The target was a DUF3293 domain-containing protein from Betaproteobacteria.

Target sequence: MRAQEVFGDLYQETSYRACLGKSYVDFRVSERSRDQSWFFGNRFVTSWAFISGENPKSIRLTERENEARSRMLLRYLKVINMKYLLGLGIPDSDNWPVESGFFVLNISSIEASRIGRKFRQNAILFFRVLKPVELVWLV

Starting nanobody, numbered sequentially along the chain: QWQLVESGGGLVQAGGSLRLSCTASGFALSTFVVGWYRQTAGNEREWVAFITYEGEIYYADSVKGRFTISRDNAKNTVYLQMNSLKPEDTAVYYCAAVNPDLRRQSWGQGTPVTVSS

Predicted starting complex, target first:
Amino acid sequence: MRAQEVFGDLYQETSYRACLGKSYVDFRVSERSRDQSWFFGNRFVTSWAFISGENPKSIRLTERENEARSRMLLRYLKVINMKYLLGLGIPDSDNWPVESGFFVLNISSIEASRIGRKFRQNAILFFRVLKPVELVWLV
Amino acid sequence: QWQLVESGGGLVQAGGSLRLSCTASGFALSTFVVGWYRQTAGNEREWVAFITYEGEIYYADSVKGRFTISRDNAKNTVYLQMNSLKPEDTAVYYCAAVNPDLRRQSWGQGTPVTVSS
């Protein structure tokens, strides 16, 4: 059966937290926010993607394995000169672990999807200013 | 080489008007989201307005109804028409442009605006 049918509710039932130094902002799939660009403030951010390298294909790994994958994703973002914020996927229930990830700033949907596939993810989140937060399936 | 150049700043009395221009060279501004920011001494830049390449426009609450952003693709220029100016609008105004598909972002050098009471 398709990953969308198995894991779709998990993505809908997760808060995606962007870390902004001493504060944070949470997003959810299909959330419409006309003001999202304001709290990225002086960076002039017009799009972002949330990408995690953890639990590839939604197969749970150990915390140490996931830390290694998150470091690999971070190194890759630095190599390709993408700006980012630290982020978390925080499920509503305890049935799935909190995942570390990155809000990659001013990235195209195509490039974000390519990175998500490189790190064997089932989906990413994608946002453009004045549009709702989109769940983008990679499988 | 590509760059953004702001112009049109200056000294104006409260209640007056100014039109700022942001002209691009070396690239077509029509494929970029373009925004105006402003900065006062000792503070971070604050967002003022933006216009997308699809023509969608949004304003900060502090300028809504007084400022108008517009685009003239023939001149490769984005404007900020500032009416009913207040002393609180005194700042250096910066133009910024971004196109994630091209992985391009640019900022201008800024144009100072002073609104005297």

All structures and effects on binding described here were computed, and none has been tested by experiment.

## Design 1: Y53E

Y53, in the binder's CDR2, had no consistent contact with the target. Introducing Y53E was predicted to raise binding, and this design became the incumbent. E53 formed a salt bridge with target R128, so the gain probably came from placing a negative charge beside a positive one. Elsewhere, binder R103 gained packing against target M82, and binder F50 lost contact with target W38.

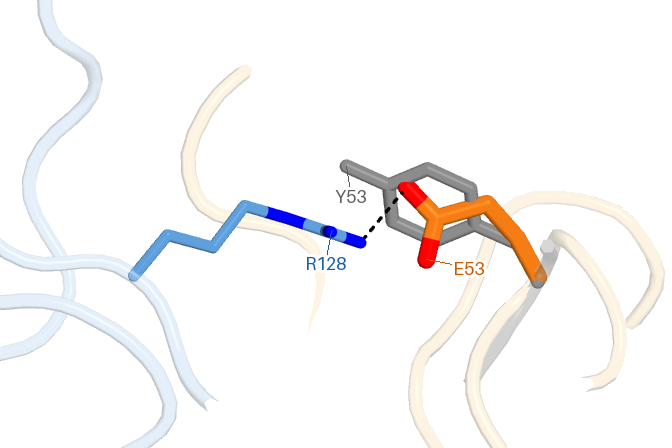
Y53E beside target R128, with the old side chain in gray, the new one in orange and the target in blue. Only one of the repeated predictions is pictured each time, with dashes for its possible hydrogen bonds; a bond that most other predictions lack is treated as absent in the text.

## Design 2: E53L

E53L replaced the glutamate paired with target R128 by a hydrophobic side chain. With this substitution applied, binding was expected to weaken greatly. The model found no reliable bound arrangement. Leucine cannot form a salt bridge, which may explain part of the loss.

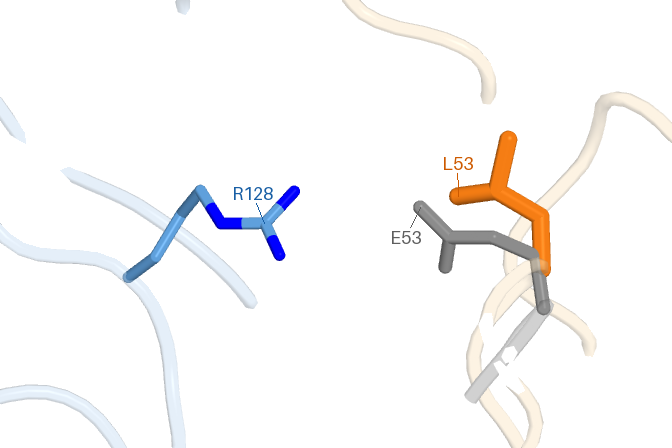
E53L beside target R128.

## Design 3: R103N

Binder R103, in CDR3, hydrogen-bonded to the backbone of target I80, lay against M82 and E111, and formed a salt bridge with E111. According to the model, R103N likely diminished binding sharply. N103 kept no stable contact, presumably because asparagine lacks both the reach and the charge of arginine.

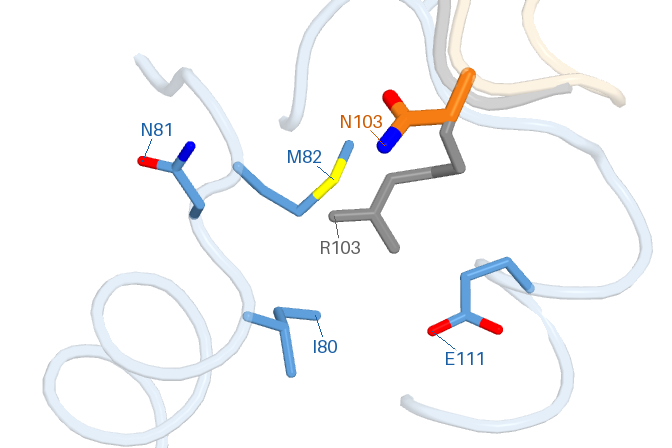
R103N with target I80, N81, M82 and E111.

## Design 4: R103D

R103D reversed the charge of the same arginine, which engaged target I80, M82 and E111. The variant was classed as strongly affinity-lowering in the prediction. It could not be placed on the target with confidence. A short acidic side chain would probably forfeit the arginine's contacts and repel E111.

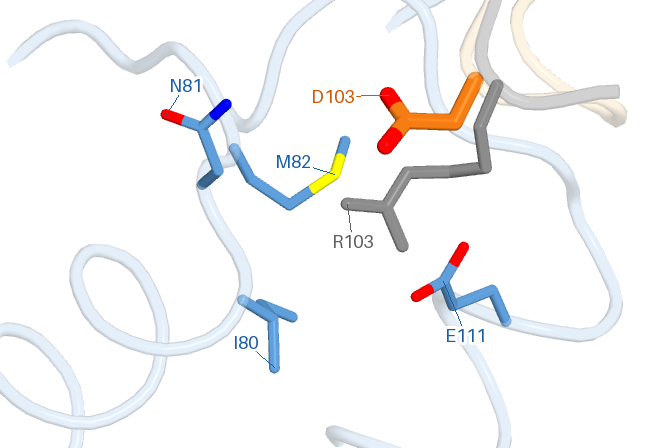
R103D overlaid on the incumbent's pose, with target I80, N81, M82 and E111.

## Design 5: G35S

Binder G35, in CDR1, only grazed target F44. G35S was evaluated for its effect on binding, and the computed call was unfavorable. S35 packed against F44, while binder F50 lost that ring and picked up target Q36. Even a small side chain here seemed to disturb the aromatic packing nearby.

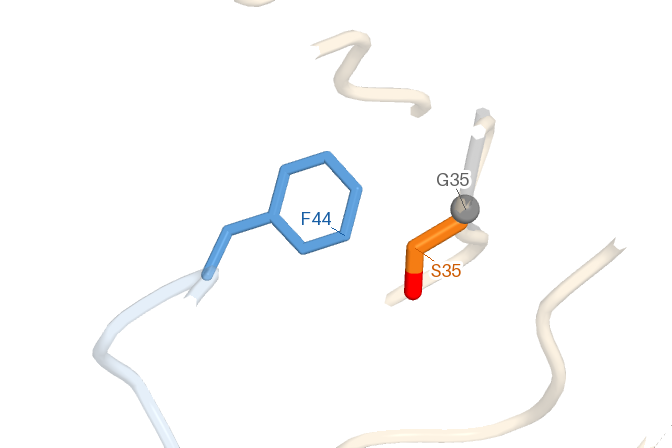
G35S beside target F44.

## Design 6: G35M

G35M put a long, nonpolar side chain where glycine had brushed target F44. The expectation was that it weakened binding severely. No dependable complex emerged. Although methionine often suits an aromatic neighbor, there was probably no room for it.

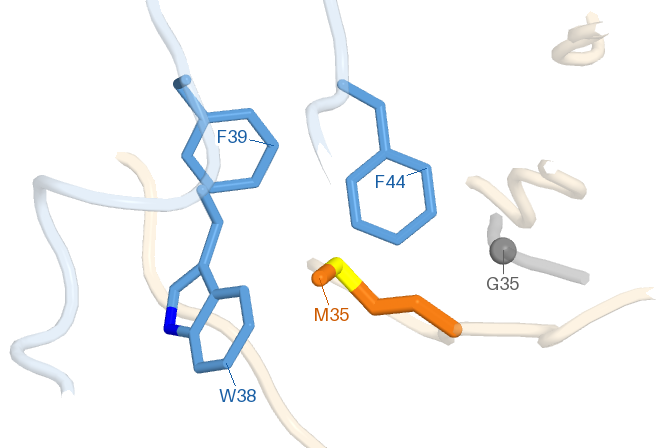
G35M with target W38, F39 and F44.

## Design 7: T52S

Binder T52, in CDR2, made glancing contact with target R128, V129 and L130. Introducing T52S was predicted to lower binding. S52 retained only a light touch on L130. The threonine methyl may have filled space or steadied the loop, though such faint contacts did not establish a cause.

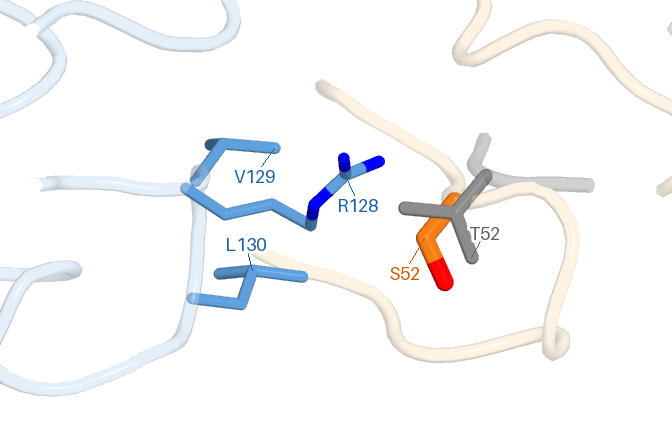
T52S with target R128, V129 and L130.

## Design 8: R103K

R103K kept the positive charge of the residue that spanned target I80, M82 and E111. With lysine in place, binding was expected to weaken. K103 only just reached E111, and the backbone hydrogen bond and M82 packing were gone. The loss was smaller than with asparagine or aspartate, suggesting that charge helped but that the full interaction needed arginine's longer reach and guanidinium group.

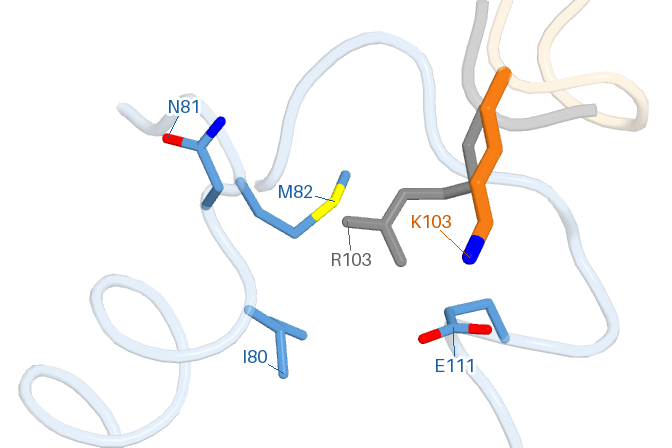
R103K with target I80, N81, M82 and E111.

## Design 9: E53R

E53R reversed the charge of the binder's salt-bridge partner for target R128. From the model, it likely diminished binding by a wide margin. No credible pose was obtained. Repulsion between the arginines was a plausible contributor, although the leucine result suggested that losing the glutamate was already costly.

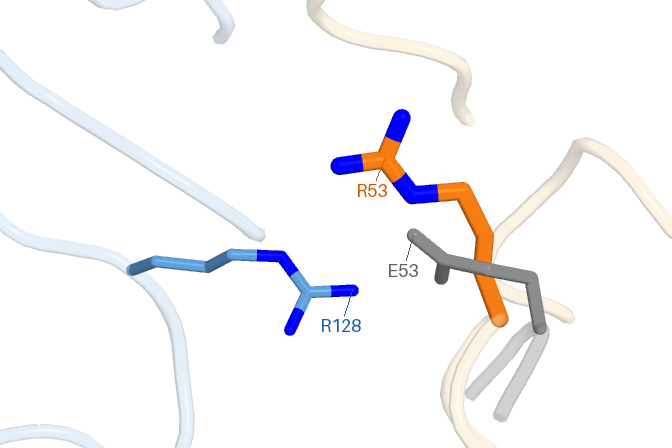
E53R overlaid on the incumbent's pose, beside target R128.

## Design 10: G35E

G35E added bulk and charge at the glycine that skimmed target F44. The prediction marked the variant as strongly affinity-lowering. Its placement on the target was unresolved. Crowding would account for serine, methionine and glutamate alike, and burying a charge may have added to the cost.

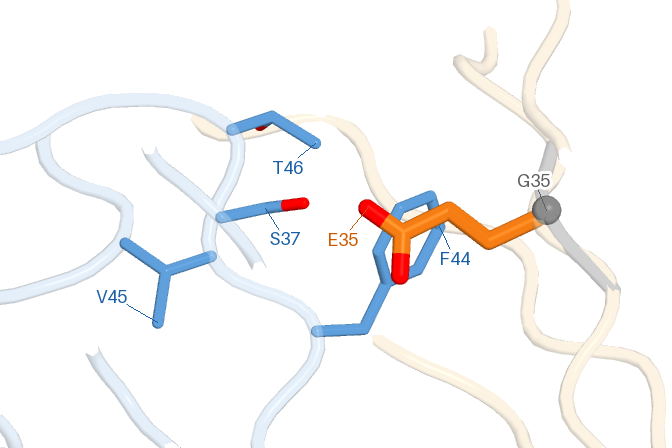
G35E overlaid on the incumbent's pose, with target S37, F44, V45 and T46.

## Design 11: V33W

Binder V33, in CDR1, rested against target T46. V33W was evaluated, and the computed effect on binding was highly unfavorable. There was no trustworthy pose from which to read contacts. The indole was probably too large for a space that accommodated valine.

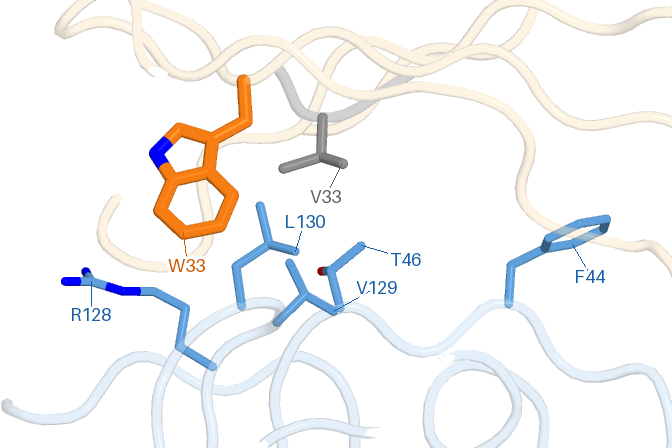
V33W with target F44, T46, R128, V129 and L130.

## Design 12: Q105E

In the incumbent, Q105 of CDR3 hydrogen-bonded to target N106. The estimate was that Q105E strengthened binding, and Y53E/Q105E became the incumbent. E105 formed a salt bridge with target K83 instead, and gaining that charge pair with almost no change in size was the likely benefit. Binder Y58 also gained a hydrogen bond to the backbone of target Q36, while binder R103 lost its packing against target E111.

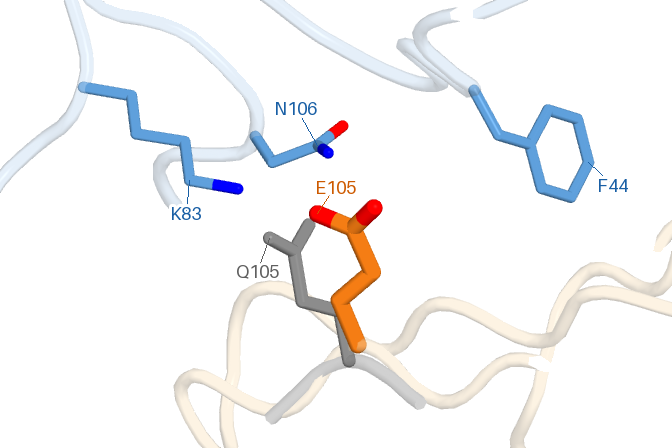
Q105E with target F44, K83 and N106.

## Design 13: F50W

In the new incumbent, F50 of CDR2 sat among target W38, F44, V129 and L130. Introducing F50W was predicted to lower binding greatly. W50 packed against only T46 and V129, and binder Y37 and Y58 lost their hydrogen bonds to the target backbone at R43 and Q36, respectively. The larger ring seemed to fit this hydrophobic patch poorly and to shift the surrounding interface.

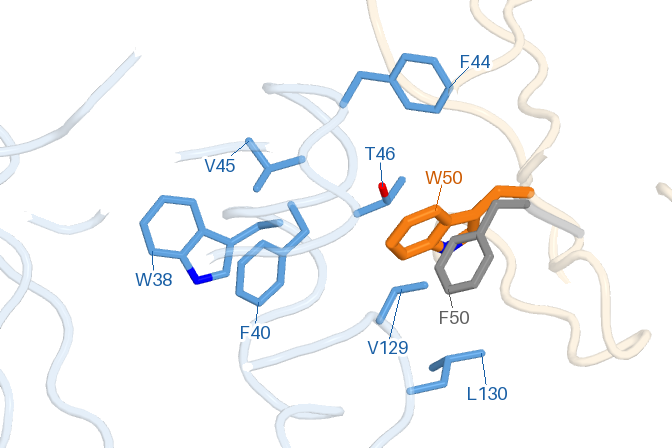
F50W with target residues including W38, F44, T46, V129 and L130.

## Design 14: F50M

F50M exchanged the ring touching target W38, F44, V129 and L130 for a flexible hydrophobic chain. With it applied, binding was expected to stay about the same, and the incumbent kept F50. M50 held F44, V129 and L130 but not W38, and the hydrogen bond from binder Y58 to target Q36 was lost. Methionine apparently preserved the packing that mattered without needing a ring.

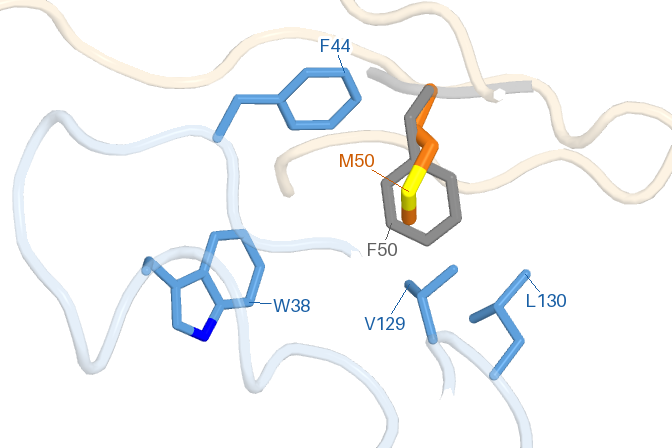
F50M with target W38, F44, V129 and L130.

## Design 15: Y58A

Binder Y58, in CDR2, lay against target D35, Q36 and L130 and hydrogen-bonded to the Q36 backbone. By the model's account, Y58A likely enhanced binding, and the substitution was carried forward. A58 made only slight contact with L130, so the contacts did not explain the gain. Removing the ring may have let neighboring residues settle more comfortably.

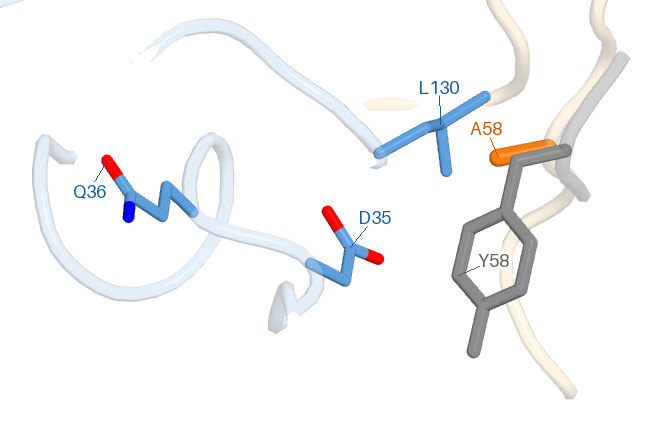
Y58A with target D35, Q36 and L130.

## What the predictions favored

The best design was Y53E/Y58A/Q105E, which was predicted to bind far better than the start and had a confidently modeled interface.

Final sequence: QWQLVESGGGLVQAGGSLRLSCTASGFALSTFVVGWYRQTAGNEREWVAFITEEGEIAYADSVKGRFTISRDNAKNTVYLQMNSLKPEDTAVYYCAAVNPDLRRESWGQGTPVTVSS

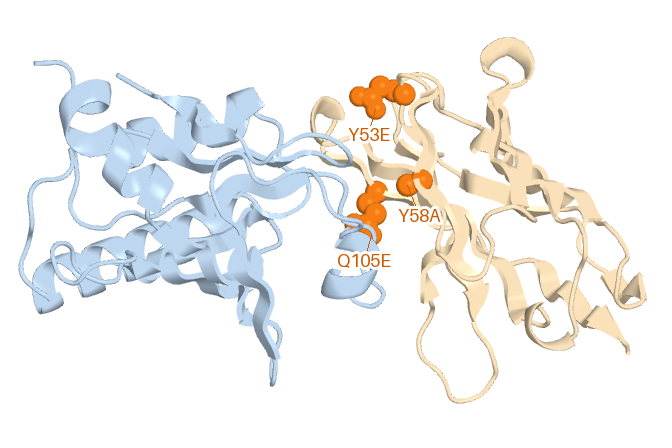
The final complex, with the target in pale blue, the binder in pale orange and the side chains of Y53E/Y58A/Q105E as orange spheres.

The predictions favored close hydrophobic packing around F44, in a target loop, supplied by binder Y37, F50, A96, V98 and W107. Y37 also hydrogen-bonded to the backbone of target R43. Binder position 50 extended the patch to target V129 and L130 and accepted phenylalanine or methionine. Around this core, binder V33 and V98 met target T46, V98 and P100 met target N106, P100 met target I107, and W47 met target S37.

They also favored complementary charges: arginine at binder 103 for target E111 and the I80 backbone, and glutamates at 56 and 105 for target K131 and K83. Glutamate was the best residue tried at 53, although its salt bridge to target R128 was not among the final model's contacts. Threonine was preferred to serine at binder 52, and alanine to tyrosine at 58, despite tyrosine's more extensive contacts.

The binder substitutions to avoid, on these predictions, were added bulk at G35, tryptophan at 33 or 50, leucine or arginine at 53, and replacement of R103, even by lysine.